Scientist: The target is a gamma-glutamylcyclotransferase AIG2-like domain-containing protein from Hymenobacter: MLGHLQFRALSPDEQTAYVFIYGTYLAQRYELEYGINLYHLDTFFCEVWVCQVQSEVVRLRSFTSRQPLLPYAALVRLPAL

The starting antibody Fv, numbered sequentially along each chain, is: VH: QVQLVQSGAEVKKPGSSVKVSCKASGGTLSEYSVSWVRQAPGQGLEWMGSIVQDLGIINYAQKFQGRVTITADESTSTAYMELSSLRSEDTAVYYCARQLNKADIHWGQGTLVTVSS VL: DIQMTQSPSSVSASVGDRVTITCRASQGIYIALNWYQQKPGKAPKLLIYAASRLQSGVPSRFSGSGSGTDFTLTISSLQPEDFATYYCQQAFPGYTFGQGTKVEIK

Modelled complex:
Amino acid sequence: MLGHLQFRALSPDEQTAYVFIYGTYLAQRYELEYGINLYHLDTFFCEVWVCQVQSEVVRLRSFTSRQPLLPYAALVRLPAL
Amino acid sequence: QVQLVQSGAEVKKPGSSVKVSCKASGGTLSEYSVSWVRQAPGQGLEWMGSIVQDLGIINYAQKFQGRVTITADESTSTAYMELSSLRSEDTAVYYCARQLNKADIHWGQGTLVTVSS
Amino acid sequence: DIQMTQSPSSVSASVGDRVTITCRASQGIYIALNWYQQKPGKAPKLLIYAASRLQSGVPSRFSGSGSGTDFTLTISSLQPEDFATYYCQQAFPGYTFGQGTKVEIK
Repeated sequence: MLGHLQFRALSPDEQTAYVFIYGTYLAQRYELEYGINLYHLDTFFCEVWVCQVQSEVVRLRSFTSRQPLLPYAALVRLPAL
Repeated sequence: QVQLVQSGAEVKKPGSSVKVSCKASGGTLSEYSVSWVRQAPGQGLEWMGSIVQDLGIINYAQKFQGRVTITADESTSTAYMELSSLRSEDTAVYYCARQLNKADIHWGQGTLVTVSS
Repeated sequence: DIQMTQSPSSVSASVGDRVTITCRASQGIYIALNWYQQKPGKAPKLLIYAASRLQSGVPSRFSGSGSGTDFTLTISSLQPEDFATYYCQQAFPGYTFGQGTKVEIK
């Protein structure tokens, strides 16, 4: 499995394929006209942003921190619990 | 070697609820996605939802939103699926499956739930 | 929700035949497509993930192809143990299964 830096060095098309080969789907959220699918990739996360009108991937956003998980709040457990 | 052991078969009346358990033996549920999939007699597979306990993420299929509750207890390595307002069409075998990634998938043995008046 | 449509619903074939099963998604799902095999009374078994990648321990007579909306599972030379029902599953958002294709040996 690639580390986060190695993944970020891939082209957008390669990142998309990598996510679908190795990623585990976790959750979905919506923002404006986008459906956003969250995947887990061993040591990091990746959001796949999909235009709802054309059903096309328009952006990938990868991260290692938990801060970008906050928009999934209904799905995320509180730390102290 | 992990085994997922599910609770036994149940017979329920329409309008009641059922809670099926799925215990990991020889392993853990931590860090894993646990999914619930059902199959009515003579019918296909139907994904119901999943939980990633470590992250507190729960994802439900839209068809079951509002009727299904998926939980997990890390101390007992057990996941649960509760389906409420049962109807005859909910008669099915219910499976749990634990997945870390594409290469690491284990299935429970299935639990038959029969809904009859 | 993404709808997954399989065809044919069933196929009767002889040992050694080439069997092809198709799966169509109601919208583009890139390569986010899995294939499962299920025998009566057993849990499903993952055969193919990411449209074309064989799961460990799966015989090379199984192959998958496709991207976007149209996908194919092929068994190049049917064996007696391949008598089963086959399901496609999208993994783009959520996990929607096709209705299944039953492979029967003549």

Colleague: All the structures and binding effects here are computed predictions, not laboratory measurements.

Scientist: What does light-chain Y30W, in CDR-L1, do?

Colleague: It is predicted to weaken binding greatly. Tyr30 rests against target Thr16, Phe20 and Val57 and hydrogen-bonds to the Val57 backbone. With tryptophan, no reliable pose emerges, so there are no new contacts to explain the loss.

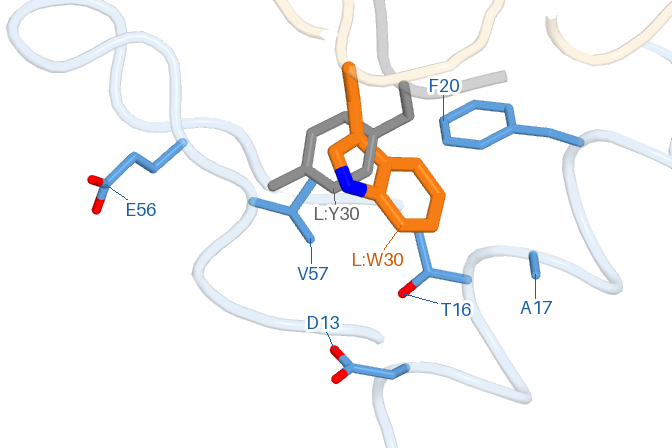
Light-chain Y30W, with the old side chain gray, the new one orange, and target Asp13, Thr16, Ala17, Phe20, Glu56 and Val57 blue. In every panel, a dashed line is a polar contact in that particular model; the discussion ignores those that don't recur across predictions.

Scientist: What about heavy-chain G56E+N59F, in CDR-H2?

Colleague: The pair is expected to reduce affinity sharply. Gly56 only grazes target Arg77, while Asn59 hydrogen-bonds to target Tyr25. A phenylalanine side chain cannot make that bond, but this candidate's placement is uncertain, and neither substitution can be blamed alone.

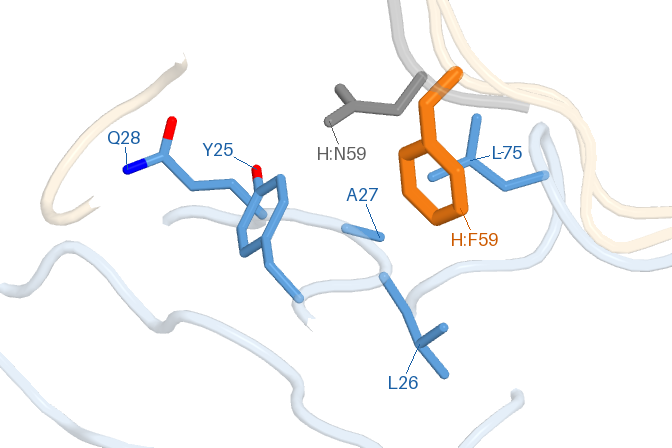
Heavy-chain N59F, laid onto the earlier design's pose, with target Tyr25, Leu26, Ala27, Gln28 and Leu75.

Scientist: And light-chain P93A, in CDR-L3?

Colleague: That is predicted to strengthen binding, and it becomes the working design. Alanine, like proline, only brushes target Tyr25, Gln28 and Asn37, but neighbouring light-chain Gly94 gains a backbone hydrogen bond to Tyr25. Removing proline's ring may free the loop to settle there.

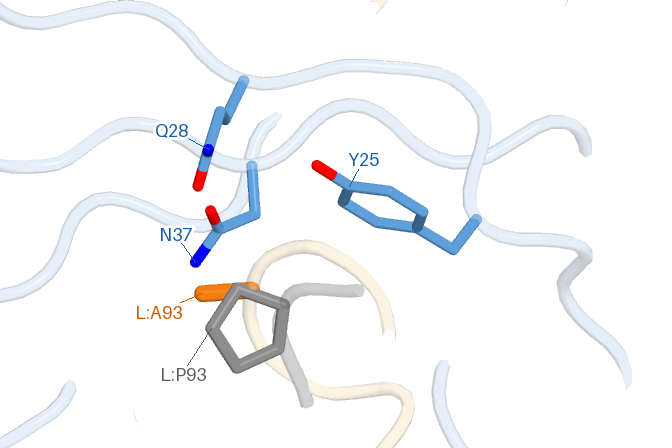
Light-chain P93A with target Tyr25, Gln28 and Asn37.

Scientist: How does light-chain F92I, next door, fare?

Colleague: It is predicted to impair binding severely. Isoleucine keeps the backbone hydrogen bonds to target Asn37 and Tyr39 and still meets Phe20 and Val50, but no longer reaches Val57. Light-chain Tyr30 loses its bond to Val57, light-chain Ile31 trades target Ile21 for Ala17, and heavy-chain Asp54 loses its backbone bond to target Arg66. The phenyl ring's fit in this hydrophobic patch may help seat both chains.

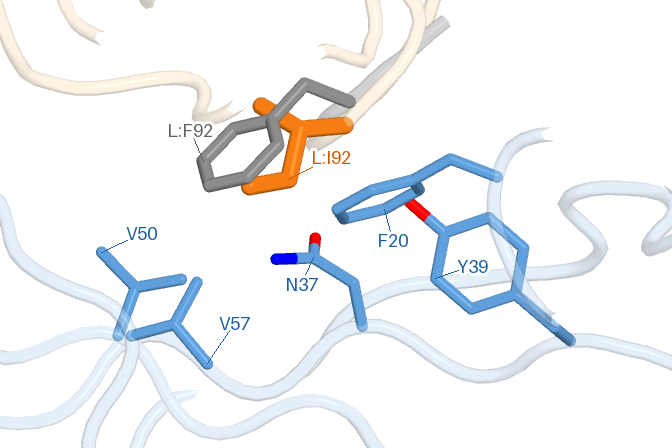
Light-chain F92I with target Phe20, Asn37, Tyr39, Val50 and Val57.

Scientist: What happens with light-chain A93I?

Colleague: It is predicted to weaken binding, so alanine stays. Isoleucine still skims target Gln28 and Asn37 but loses the faint contact with Tyr25. Its bulk adds no packing, and its branching may, like proline, restrict the loop.

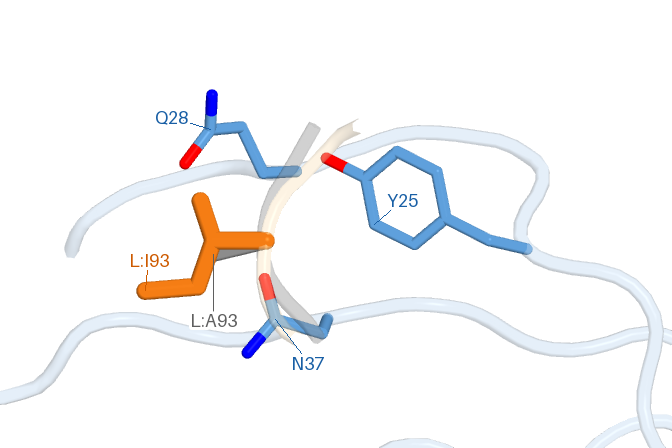
Light-chain A93I with target Tyr25, Gln28 and Asn37.

Scientist: And light-chain G94L, in the same loop?

Colleague: This candidate is expected to reduce affinity. Leucine lies against target Tyr25, but glycine's backbone hydrogen bond to that residue disappears. Heavy-chain Asn59 also shifts its bond from Tyr25 to the backbone of target Leu26. The added hydrophobic contact apparently does not repay the disturbed polar ones.

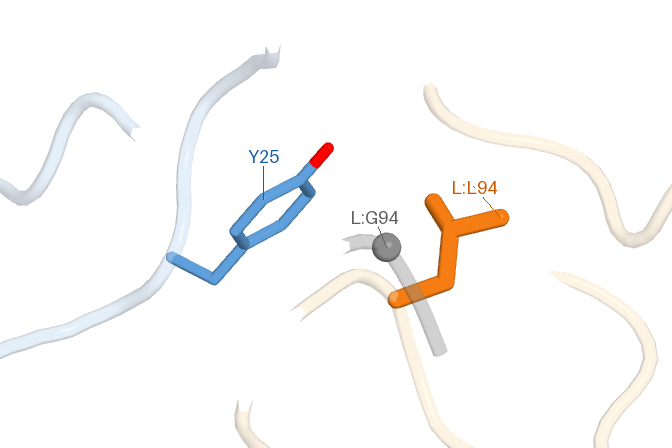
Light-chain G94L with target Tyr25.

Scientist: What comes of heavy-chain D54A+A103L?

Colleague: Together they are predicted to improve binding, and both join the working design. Position 54, in CDR-H2, bonds to target Arg66 through its backbone, so alanine keeps that link without aspartate's charge. Position 103, in CDR-H3, has no lasting target contact before or after. The contacts do not explain the gain or show which substitution supplies it.

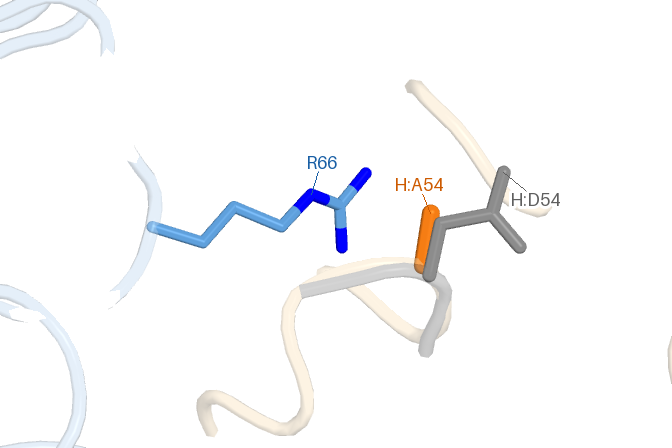
Heavy-chain D54A with target Arg66.

Scientist: How about light-chain I31L+A32I, in CDR-L1?

Colleague: The pair is predicted to impair binding. Both positions still sit against target Phe20, and position 31 keeps Ile21, which heavy-chain Lys102 now reaches too. However, light-chain Tyr30 loses target Thr16 and its bond to Val57, while light-chain Phe92 loses Phe20. Reshaping the surface that faces this target helix may displace the neighbouring aromatics.

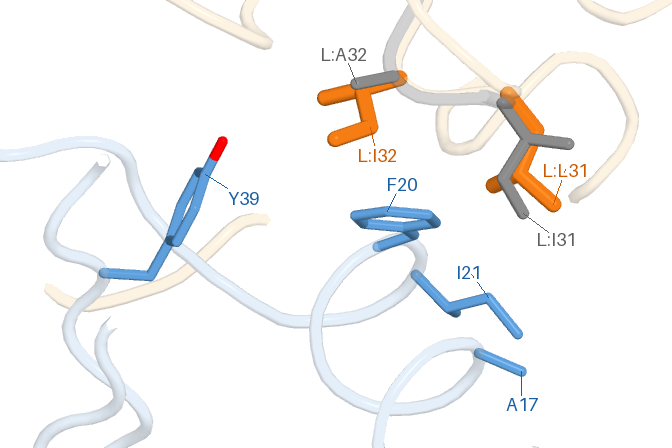
Light-chain I31L+A32I with target Ala17, Phe20, Ile21 and Tyr39.

Scientist: And light-chain I31F+G94D?

Colleague: That combination is predicted to weaken binding. Phe31 adds target Ala17 to Phe20 and Ile21. Asp94 keeps the backbone bond to target Tyr25 and adds packing and a side-chain bond. Light-chain Ala93 also settles against Tyr25, and heavy-chain Asn59 bonds to the target Leu26 backbone, while light-chain Tyr30 loses target Thr16. These are mostly gains, so they explain the outcome poorly, though partly burying aspartate's charge could be costly.

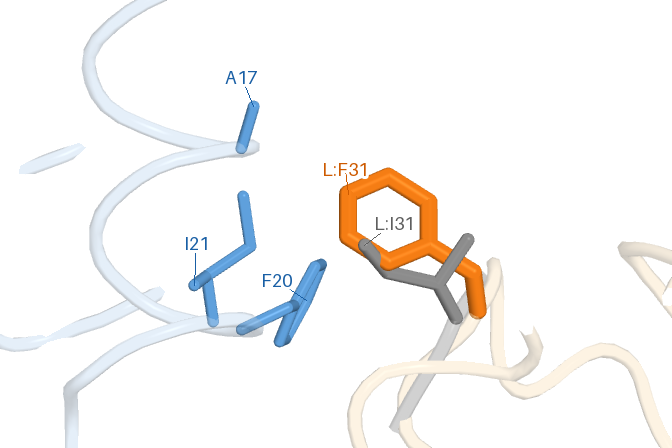
Light-chain I31F with target Ala17, Phe20 and Ile21.

Scientist: What does light-chain Y30W do in the current working design?

Colleague: Here it is expected to leave affinity about unchanged, and tyrosine stays. Tryptophan keeps target Phe20 and Val57, gives up Thr16 and the backbone bond, and spreads onto Val50, Ser55 and Glu56. Light-chain Phe92 exchanges packing against target Val50 for Asn37. Gains and losses may cancel, and the contrast with the earlier Y30W suggests that its effect depends on the surrounding sequence.

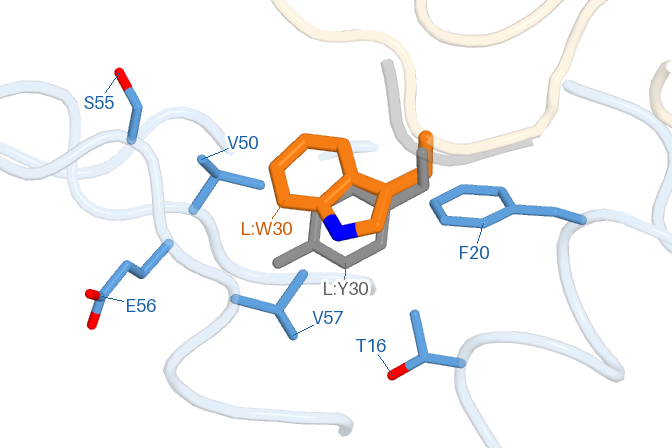
Light-chain Y30W with target Thr16, Phe20, Val50, Ser55, Glu56 and Val57.

Scientist: What about heavy-chain S33L, in CDR-H1?

Colleague: It is expected to enhance affinity and is carried forward. Serine lightly touches target Thr24 and Tyr25, and leucine extends that touch to Leu26. A flexible nonpolar side chain may suit this strand, though such faint contacts make the explanation tentative.

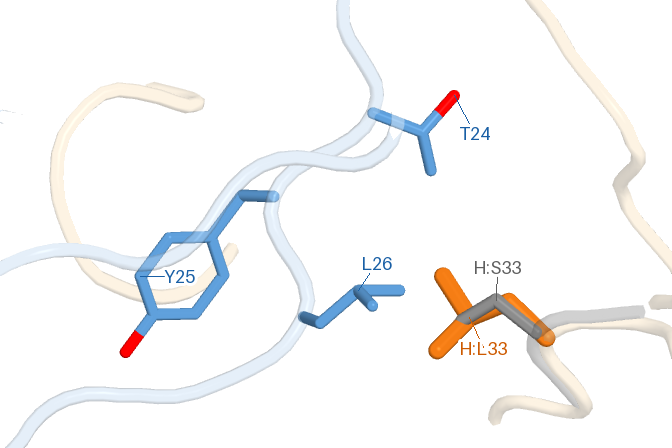
Heavy-chain S33L with target Thr24, Tyr25 and Leu26.

Scientist: And heavy-chain L100R, in CDR-H3?

Colleague: Predicted binding stays about level, so leucine remains. Arginine adds a contact with target His40 and preserves the hydrogen bond to target Thr24. That bond uses the antibody's backbone, which may be why such different side chains both serve.

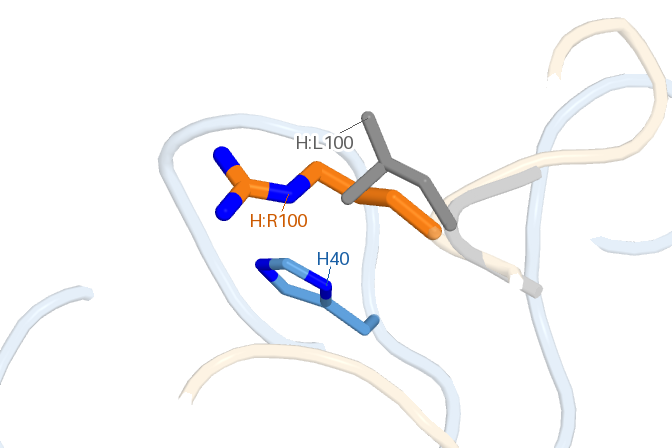
Heavy-chain L100R with target His40.

Scientist: How does heavy-chain L33F + light-chain Y49W fare?

Colleague: It is predicted to weaken binding greatly. Phe33 presses on target Thr24 and Leu26, and framework Trp49 on target Ile21, where their predecessors made only glancing contact. Meanwhile, heavy-chain Leu100 loses its backbone bond to Thr24. Either larger side chain might wedge CDR-H3 away from the strand.

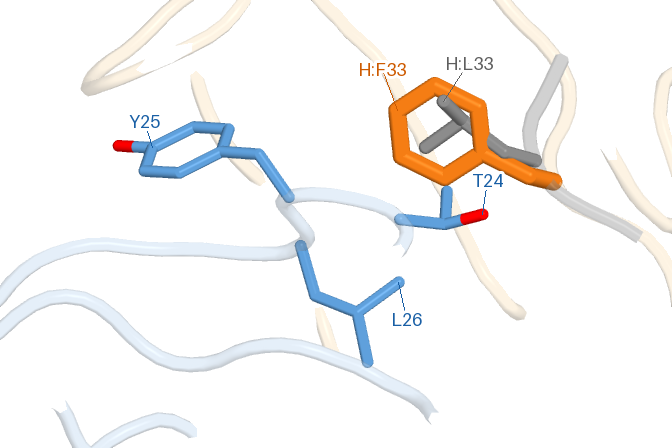
Heavy-chain L33F with target Thr24, Tyr25 and Leu26.

Scientist: What about heavy-chain N59E + light-chain A32E?

Colleague: This candidate is expected to reduce affinity. Glu59 keeps the hydrogen bond to target Tyr25 and adds packing there, and Glu32 still meets target Phe20. Heavy-chain Lys102 gains target Ile21, but light-chain Ile31 loses it, light-chain Tyr30 loses target Thr16, and heavy-chain Ile58 loses target Val76. A charge beside hydrophobic Phe20 may be unfavorable, though the two glutamates' effects cannot be separated.

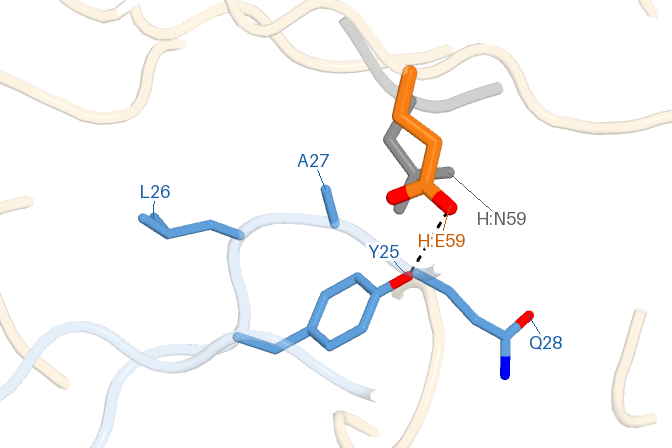
Heavy-chain N59E with target Tyr25, Leu26, Ala27 and Gln28.

Scientist: And heavy-chain I58V + light-chain F92W?

Colleague: They are predicted to impair binding. The shorter valine, in CDR-H2, no longer reaches target Val76. Trp92 retains target Phe20 and Val50 and the backbone bonds to Asn37 and Tyr39. Elsewhere in the light chain, Tyr30 leaves target Val57 and gains Ala17, Ile31 loses target Ile21, and Ala93 gains target Tyr25. The lost Val76 contact, crowding by the larger ring, or both could be responsible.

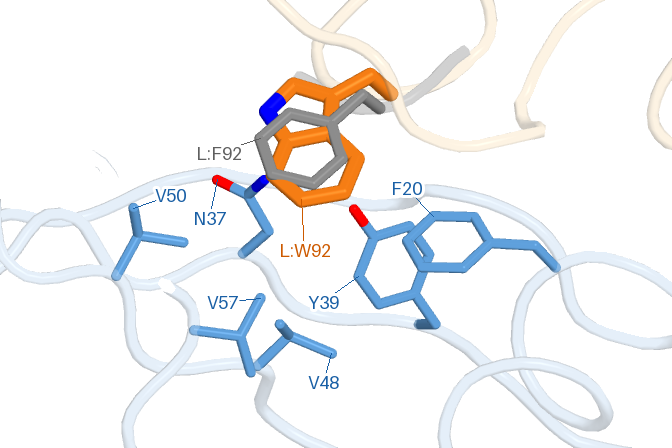
Light-chain F92W with target Phe20, Asn37, Tyr39, Val48, Val50 and Val57.

Scientist: Which design comes out best overall?

Colleague: The one carrying heavy-chain S33L+D54A+A103L and light-chain P93A, which together are predicted to strengthen binding greatly over the start: VH: QVQLVQSGAEVKKPGSSVKVSCKASGGTLSEYLVSWVRQAPGQGLEWMGSIVQALGIINYAQKFQGRVTITADESTSTAYMELSSLRSEDTAVYYCARQLNKLDIHWGQGTLVTVSS VL: DIQMTQSPSSVSASVGDRVTITCRASQGIYIALNWYQQKPGKAPKLLIYAASRLQSGVPSRFSGSGSGTDFTLTISSLQPEDFATYYCQQAFAGYTFGQGTKVEIK

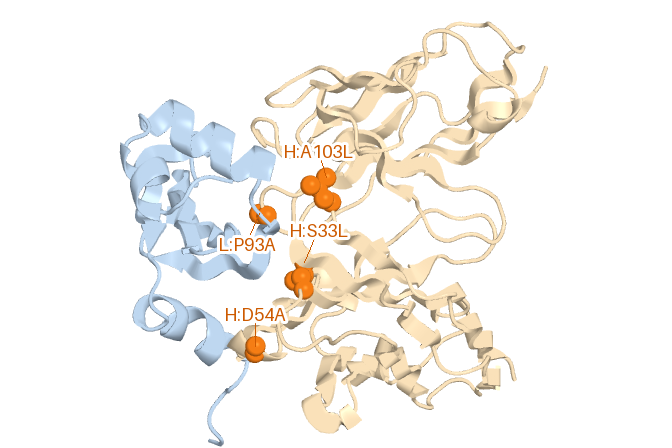
The whole final complex, with the target pale blue, the binder pale orange and the side chains that differ from the start as orange spheres.

Scientist: So what does this target want from a binder?

Colleague: The predictions favor closely fitted hydrophobic cover over target Phe20, Ile21, Val50 and Val57. In the light chain, that means phenylalanine at 92, an aromatic at 30, most dependably tyrosine, and Ile31 beside a small Ala32. Near target Tyr25, they favor compact light-chain Ala93 and Gly94, with light-chain Tyr95 and heavy-chain Asn59 supplying hydrogen bonds.

In the heavy chain, leucine is favored at 33, and nonpolar Leu55, Ile57 and Ile58 cover target Phe45, Leu26, Tyr72 and Val76. Heavy-chain positions 54 and 100 hold target Arg66 and Thr24 through their backbones and accept some side-chain change, while heavy-chain Lys102 bonds to the target Gly23 backbone.

The predictions disfavor isoleucine at light-chain 92 or 93 and leucine at 94. Candidates adding acidic residues or larger rings near target Phe20 and Tyr25 mostly fare poorly too, although that evidence comes largely from paired substitutions. Preserving the existing packing and backbone hydrogen bonds appears to matter more than adding contacts.